# Designing a minibinder against a CheW-like domain

A methionine on a short helix marks one side of the binding site on this target, a CheW-like domain-containing protein from Entotheonella. Elsewhere in the site, two target strands offer their backbones for pairing.

Target sequence: MLLLPQRDVRTLESVLDIHTGHPPARGVGWLSYDHQEWPVYGMDAALNPVSDVPASQRICTLLILAEGYFGLLCSDITTVQGSAVEFRPLPPAMAKPNTPLSALALFRDRVGLVSTTMALAAHFHVNVATLTIT

Starting binder, 87 residues: SSSSSNSSENYVVLNLEEEDEPVDFEDEDGVIYPFTPEQFAALPDGGVSDKLTKKFEKAMKEKDKKKKLKKMRKFVKEYQKELKARQ

Computed backbone of the complex, before any changes:
Amino acid sequence: MLLLPQRDVRTLESVLDIHTGHPPARGVGWLSYDHQEWPVYGMDAALNPVSDVPASQRICTLLILAEGYFGLLCSDITTVQGSAVEFRPLPPAMAKPNTPLSALALFRDRVGLVSTTMALAAHFHVNVATLTIT
Amino acid sequence: SSSSSNSSENYVVLNLEEEDEPVDFEDEDGVIYPFTPEQFAALPDGGVSDKLTKKFEKAMKEKDKKKKLKKMRKFVKEYQKELKARQ
């Protein structure tokens, strides 16, 4: 499970609305939102970018950047209060160079991997400089 | 209702897993994890054997999704055994 600040989420969209014909580098397609096209990315459980939409990932989470958006696929999404989460440092085995992960999150006997929208944008090499937020 | 402190921000929890059979850990809400909180807290920072550290690293290097999930499930099972052996 991957944790991101809820403030970073603009909206949730259906995977069925993604245009997959000419995907961006490291991505799976494009999503039309607010009269613009935004790149959409997916990851496997090891956080490797995928080239095709995984069959189980039916939700596209539109994440906020300073100058645009990008989509991130998932199979399910829930929320948790930050006060209910115990954050811990990444174990050495997970602390690879250029990892998008910043911490572990322990909550309700669950464990998640903490990231940020900026770290994920760097992970996918997202370029949104050609798009304007309106 | 009214907002209190902004020091406790909400998080979204995204599940990236396919429908493959998860490890045997299930919480009381029916959510299944590849790892328990104790397993993650004790993951290789000196709290587990070098063998388990190597297994985790090997699973993370696997490029095939199904093989990676299978290796991660094996790692979690071995990790659970090691935790029990320490009691």
């Amino acid at each position: 499970m991957l944790l991101l600040p809820q403030r970073d989420v603009r909206t949730l969209e259906s995977v069925l609305d993604i245009h997959t014909g000419h995907p961006p580098a490291r991505g799976v397609g494009w999503l039309s939102y607010d009269h613009q096209e935004w790149p959409v990315y997916g990851m496997d459980a090891a956080l490797n970018p995928v080239s095709d939409v995984p069959a189980s990932q039916r939700i596209c989470t539109l994440l906020i950047l300073a100058e645009g958006y990008f989509g991130l696929l998932c199979s399910d999404i829930t929320t948790v209060q930050g006060s209910a989460v115990e954050f811990r440092p990444l174990p050495p085995a997970m602390a690879k160079p250029n990892t998008p992960l910043s911490a572990l999150a322990l909550f309700r006997d669950r464990v998640g991997l903490v990231s940020t929208t900026m770290a994920l944008a760097a992970h996918f090499h997202v370029n949104v400089a050609t798009l304007t937020i309106t | 209702s009214s907002s209190s402190s902004n020091s406790s921000e909400n998080y979204v929890v995204l599940n990236l897993e396919e429908e493959d059979e998860p490890v045997d850990f299930e919480d009381e809400d029916g959510v299944i994890y590849p790892f328990t909180p104790e397993q993650f807290a004790a993951l290789p920072d000196g709290g587990v054997s070098d063998k388990l550290t190597k297994k985790f690293e090997k699973a993370m290097k696997e490029k095939d999704k199904k093989k990676k999930l299978k290796k991660m499930r094996k790692f979690v099972k071995e990790y659970q055994k090691e935790l029990k052996a320490r009691q």

All structures here are computed, and each edit's effect is deduced from how a prediction rates the interface, not from measurement.

At the start, that methionine, target Met94, meets binder Phe40. The binder's first strand, Asn10 to Asn15, hydrogen-bonds to target Leu2 through Gln6 on one side and Ser75 through Val80 on the other. Each trial edits the best design so far, called the incumbent, and only favored trials carry forward.

Trial 1. S4L/S5L/E38Q is favored by the calculation and becomes the incumbent. None of the replaced residues held a lasting contact. Now binder Leu5, in the opening loop, rests on target Phe87, binder Leu4 grazes target Ser102, and Gln38 in the binder's first helix meets target Ala45. Covering an aromatic ring with leucine plausibly helps, but the binder also repositions, and no single edit can be credited.

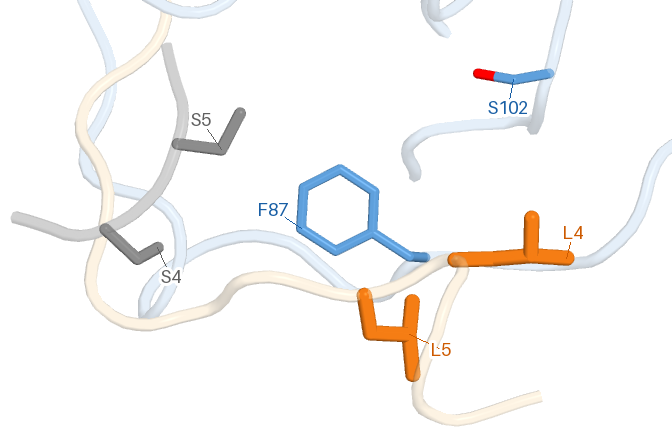
S5L and S4L near target Phe87 and Ser102, with the old binder laid onto the new pose, old side chains gray, new ones orange and target residues blue. Only one of the repeated predictions is pictured each time, with dashes for its possible hydrogen bonds; the description keeps to bonds found in a majority of the models.

Trial 2. Y11F/V12I/A41F leaves the prediction essentially unchanged. In the binder's first strand, Phe11 keeps tyrosine's contacts, including target Leu3, Pro5 and Phe87, while binder Ile12 keeps those of valine. Binder Phe41, in the first helix, meets target Ala46 as alanine did. The tyrosine hydroxyl appears dispensable, and the added bulk finds no new partners.

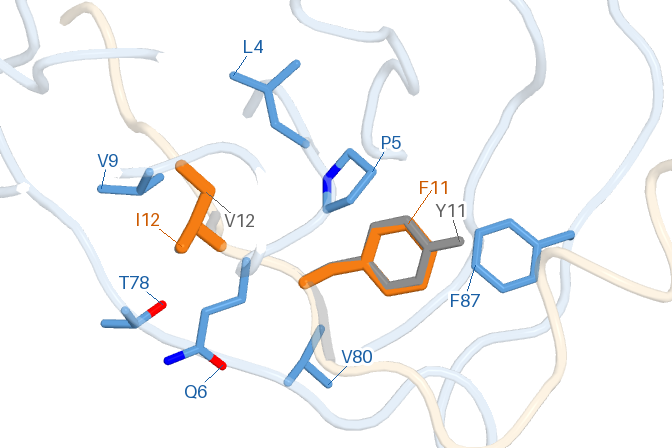
Y11F and V12I among target Leu4, Pro5, Val9 and Phe87.

Trial 3. Y11E/L14Y ties with the incumbent. Binder Glu11 keeps its backbone bond but loses target Leu4, Pro5 and Gly82. Further along the strand, binder Tyr14 adds side-chain contact with target Leu2 and Leu4 and a hydrogen bond to Thr61. A loss may cancel a gain, or both edits may matter little.

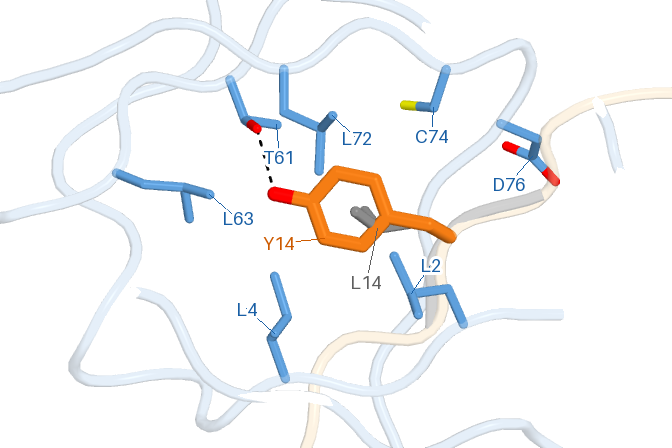
L14Y among target Leu2, Leu4, Thr61, Leu72 and Cys74.

Trial 4. The calculation disfavors L5E/D27E. Binder Glu5 gives up leucine's contact with target Phe87, and the binder settles differently, while position 27 in its second strand stays clear of the target. A charged carboxylate is a poor cover for an aromatic ring, so position 5 is the likelier cause.

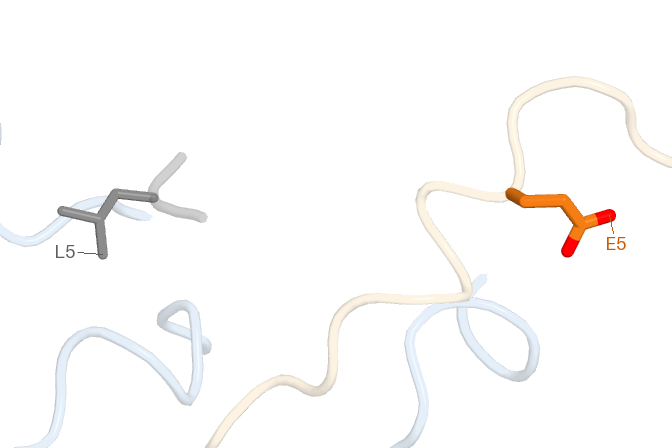
L5E, with the old binder laid onto the new pose and no target residue near enough to draw.

Trial 5. L83I makes no appreciable difference. In the binder's third helix, leucine and isoleucine both skim target Ala93. Size and hydrophobicity are preserved, which may be all this peripheral position requires.

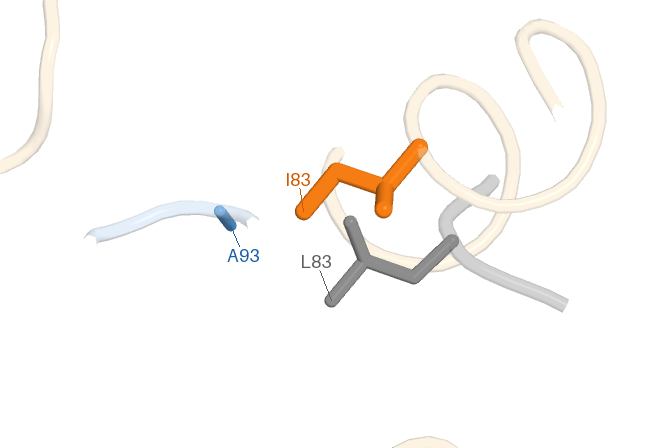
L83I beside target Ala93.

Trial 6. L4K is neither favored nor disfavored. Binder Leu4 only brushed target Ser102, and lysine finds no lasting partner. This suggests that the leucine at position 4 contributed little to the gain in trial 1.

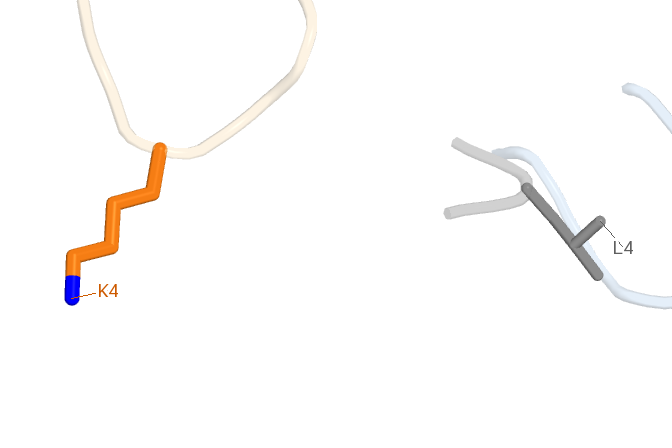
L4K, with the old binder laid onto the new pose and no target residue within drawing range.

Trial 7. N10Q/T36D is disfavored. Binder Gln10 retains backbone pairing with target Gln6 but loses asparagine's additional hydrogen bond to it, along with contact to target Gln81. In a binder loop, Asp36 loses threonine's faint touch on target Arg110, and the binder moves. Asparagine's shorter reach may suit the start of the strand, although the edits are not separated.

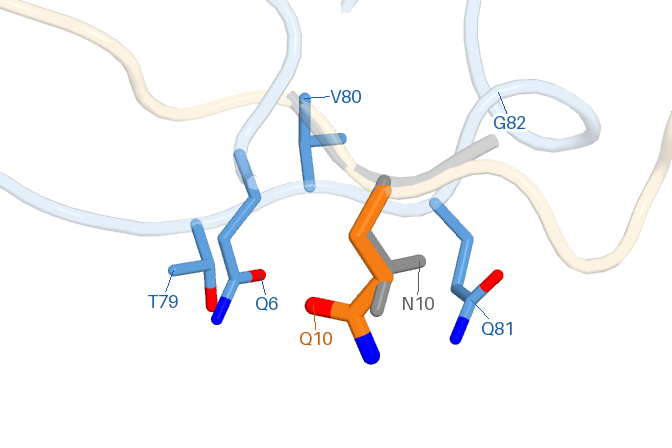
N10Q near target Gln6, Thr79 and Gln81.

Trial 8. S7L/L14F/N15V comes out level with the incumbent. Binder Leu7 loses the loop's backbone bond to target Ser83, whereas binder Phe14 reaches further, to target Leu4 and Thr61. Binder Val15 preserves the bonds to target Ser75 and Asp76, which run through the main chain and so need no particular side chain.

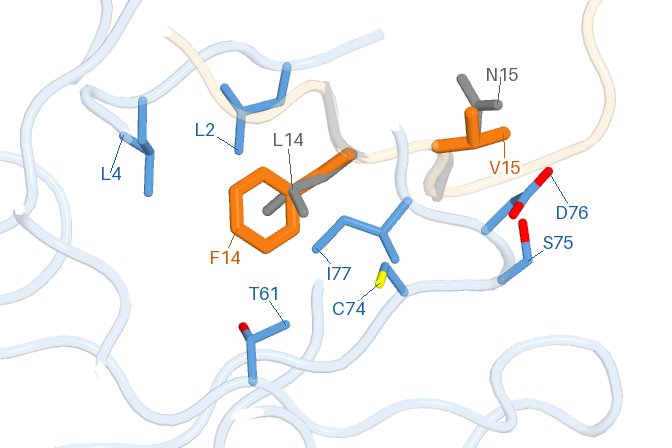
L14F and N15V near target Leu4, Thr61, Ser75 and Asp76.

Trial 9. N15E/G46P is strongly favored by the calculation, and both edits enter the incumbent. Binder Glu15 keeps the strand pairing and adds a salt bridge to target Arg110. Binder Pro46 lightly touches target Ala93 and Lys96, which glycine did not, and binder Phe25 and Tyr79 gain contact with target Met94. The charge pair is an attractive explanation, but proline may also help by stiffening its loop.

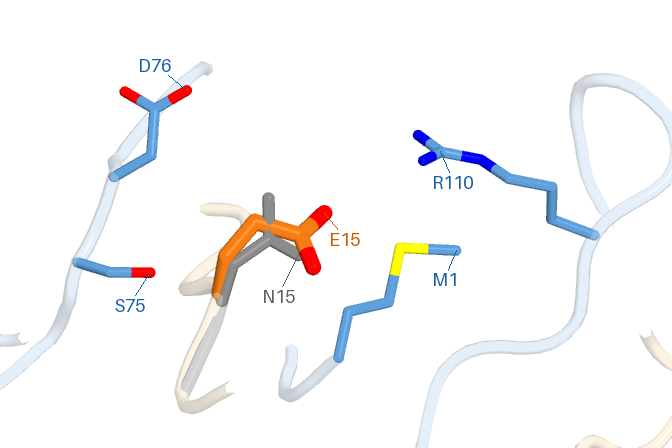
N15E with target Met1, Ser75, Asp76 and Arg110.

Trial 10. V13T/D45G is disfavored against the new incumbent. Binder Thr13 keeps valine's neighbors, target Met1, Leu3, Val80 and Phe107, and adds a hydrogen bond to target Thr78. Binder Gly45 gains a backbone bond to target Met94 where aspartate had no stable contact. These bonds may fail to repay the cost of a hydroxyl in hydrophobic surroundings, or of a looser loop.

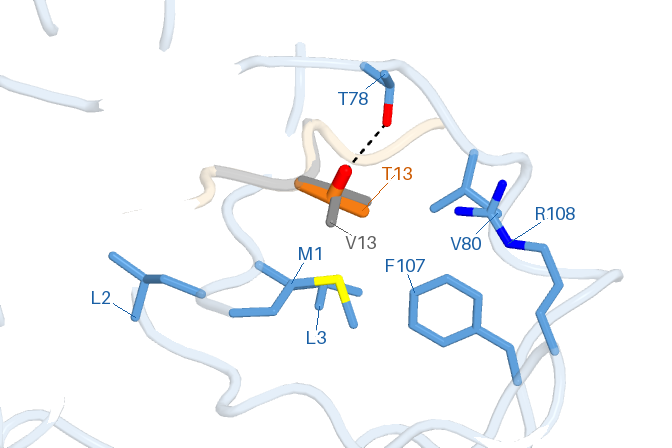
V13T among target Met1, Leu3, Thr78, Val80 and Phe107.

Trial 11. The calculation disfavors E9H/E15T. Binder His9, just before the first strand, loses glutamate's salt bridge to target Arg7 and its backbone bond to target Gly82. Binder Thr15 stays paired but loses the bridge to target Arg110. Acids facing these arginines seem valuable, though the cost cannot be divided between them.

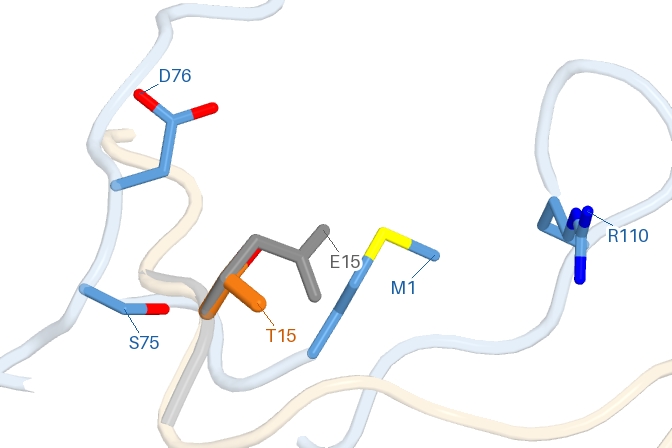
E15T with target Met1, Ser75, Asp76 and Arg110.

Trial 12. V48I is favored and joins the incumbent. Neither valine nor isoleucine at this binder loop position keeps contact with the target, so the contacts do not explain the gain. Better packing within the binder is one possibility.

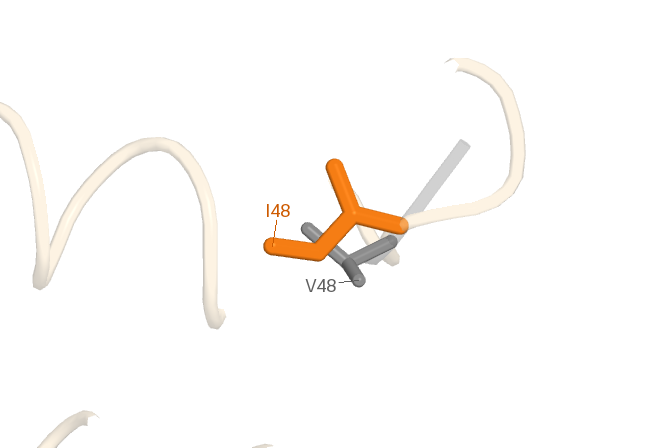
V48I, with no target residue close enough to show.

Trial 13. V13L/A41F is disfavored by the calculation. Binder Leu13 has the same partners as valine, and binder Phe41 lies against target Ala45 and Ala46, where alanine only grazed the latter. Meanwhile binder Leu14 loses side-chain contact with target Leu2, and binder Leu16 with target Asp44 and Ala45. Since A41F was tolerated in trial 2, albeit in a different background, suspicion falls on the larger residue at 13 displacing the strand.

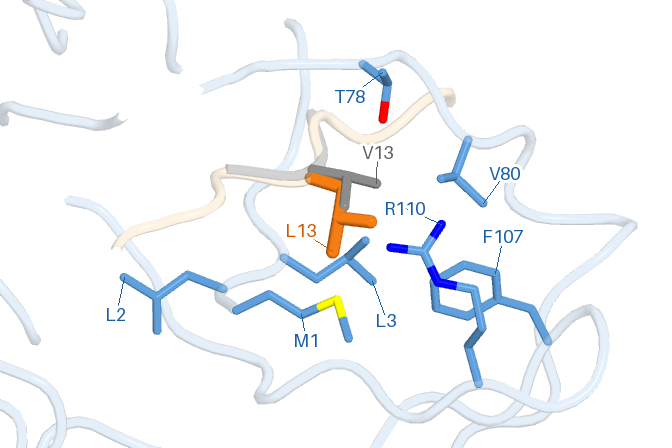
V13L among target Met1, Leu3, Val80 and Phe107.

Trial 14. V12I/A42I is strongly disfavored. Binder Ile12 loses target Ile77, while Ile42 in the binder's first helix still faces target Ala46 and Leu47. Binder Phe25 and Phe40 come away from target Met94, and binder Gln39 from target Leu113. V12I was tolerated in trial 2, so a reasonable inference is that bulk at position 42 wedges the helix away.

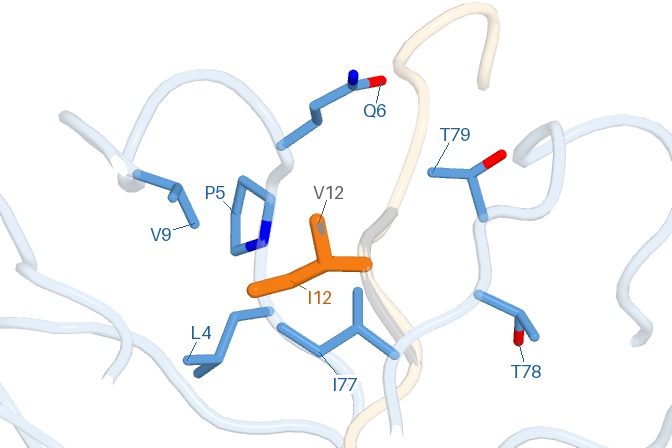
V12I among target Leu4, Gln6, Val9 and Ile77.

Trial 15. The calculation strongly disfavors L83T. Binder Thr83 loses a marginal contact with target Ala93, which alone seems too little to explain the drop. Binder Leu43 also leaves target Leu101, and binder Asp45 leaves target Ala93. Given that isoleucine was tolerated, a smaller, polar residue may weaken the binder's own packing behind the interface.

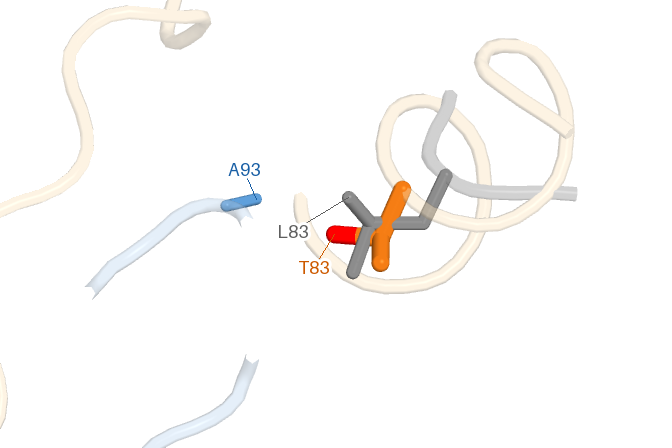
L83T beside target Ala93.

Trial 16. Y33F draws even with the incumbent. In the binder's third strand, Phe33 loses tyrosine's hydrogen bond to target Arg88, still lies against target Arg88, Leu104 and Leu106, and adds Pro91 and Val111. Either the ring does most of the work or the extra nonpolar contact offsets the lost bond.

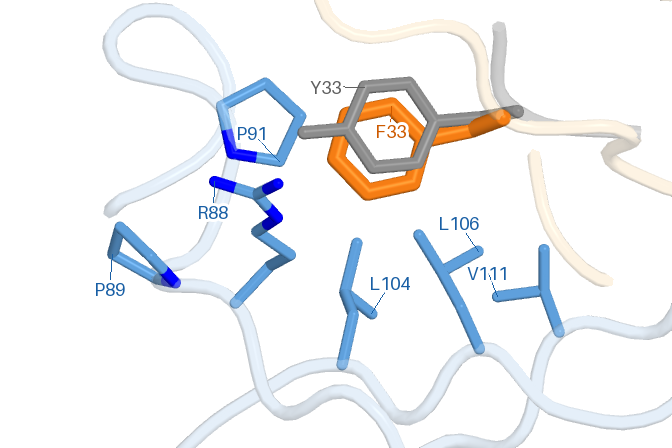
Y33F among target Arg88, Pro91, Leu104, Leu106 and Val111.

Trial 17. L5I/L43R is heavily disfavored. Binder Ile5 still covers target Phe87 and adds Ala103. Just past the first helix, binder Leu43 nestled among target Met94, Leu101 and Leu113, but arginine retains only Met94, from which binder Phe25 and Phe35 withdraw. A charge in this hydrophobic patch is the probable cause, though it is not tested alone.

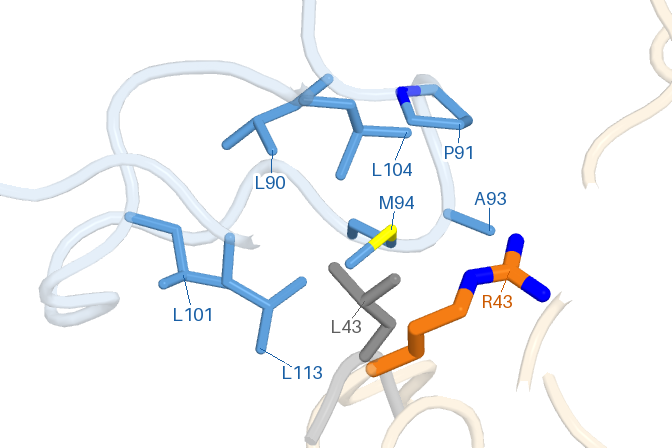
L43R near target Met94, Leu101, Leu104 and Leu113.

Trial 18. The calculation is indifferent to L14Q/L16I/V31A. Binder Gln14 trades side-chain contact with target Leu2 for a hydrogen bond to Thr61. Binder Ile16 keeps target Met43 but loses Asp44 and Ala45, and Ala31 in the binder's third strand no longer reaches target Arg88. New contacts from binder Phe25 and Glu28 around target Pro91 to Ala93 may compensate.

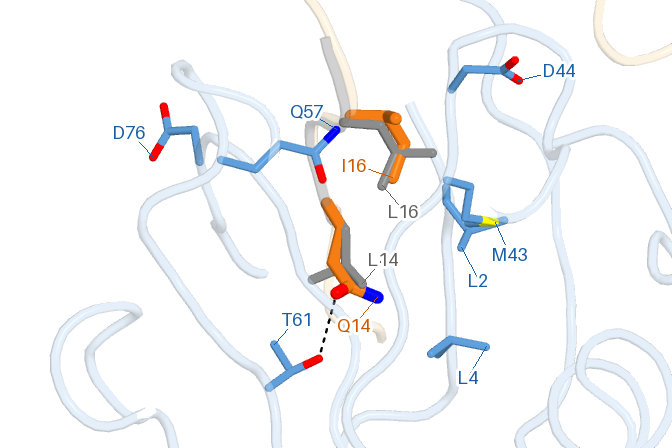
L14Q and L16I near target Leu2, Met43, Gln57 and Thr61.

Trial 19. D29S has no clear effect, and the incumbent stands. Binder Asp29, in a loop, only skimmed target Arg88, and serine makes no lasting contact. Opposite charges that merely lie near each other apparently add little here.

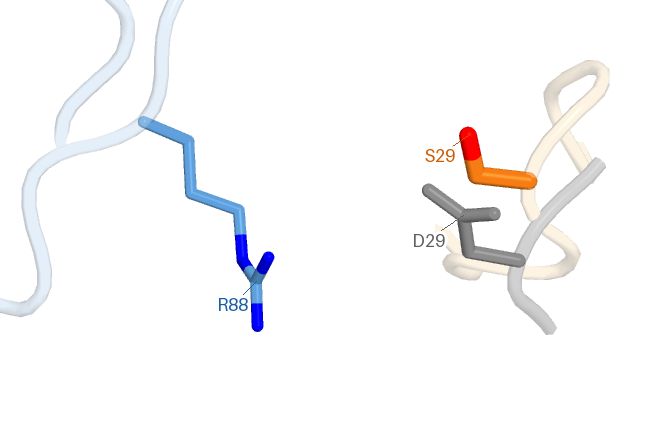
D29S near target Arg88.

The best design overall is the incumbent from trial 12, carrying S4L/S5L/N15E/E38Q/G46P/V48I. The calculation strongly favors it over the start and predicts its interface with confidence.

Final sequence: SSSLLNSSENYVVLELEEEDEPVDFEDEDGVIYPFTPQQFAALPDPGISDKLTKKFEKAMKEKDKKKKLKKMRKFVKEYQKELKARQ

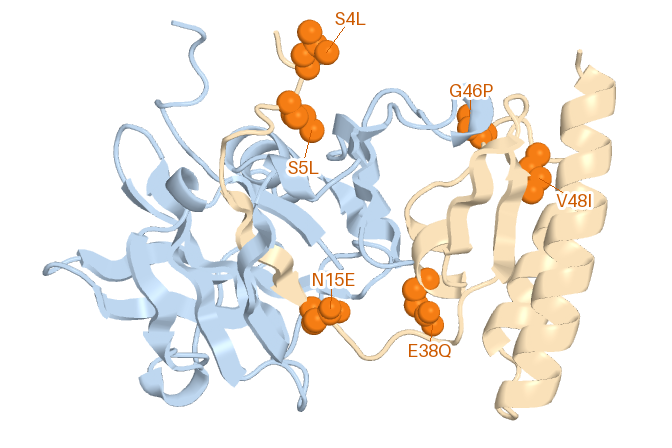
The final complex, with the target pale blue, the binder pale orange and side chains that differ from the start as orange spheres.

The predictions favor a binder whose strand, positions 10 to 15, pairs with target backbone on both sides. Along it they appear to prefer asparagine at 10, facing target Gln6, and compact, nonpolar valine at 13, against target Leu3, Val80 and Phe107. Valine is the safer choice at 12, while 11 and 14 accept aromatic or polar residues. Glutamates at binder positions 9 and 15 are favored opposite target Arg7 and Arg110, as is a hydrophobic residue at binder position 5 over target Phe87.

The other predicted anchor is the hydrophobic surface around target Met94, covered by binder Phe25, Phe35, Phe40, Leu43 and Tyr79, with an aromatic ring at binder position 33 against target Leu104 and Leu106. The favored designs keep binder position 42 small and 83 large and nonpolar, and the best has isoleucine at 48. The changes to avoid are charge at 5 or 43, polarity or extra bulk at 13, bulk at 42, threonine at 83 and loss of the salt bridges. Most of these preferences are inferred from edits made together, and only those at 48 and 83, along with the tolerance at 33, rest on single edits.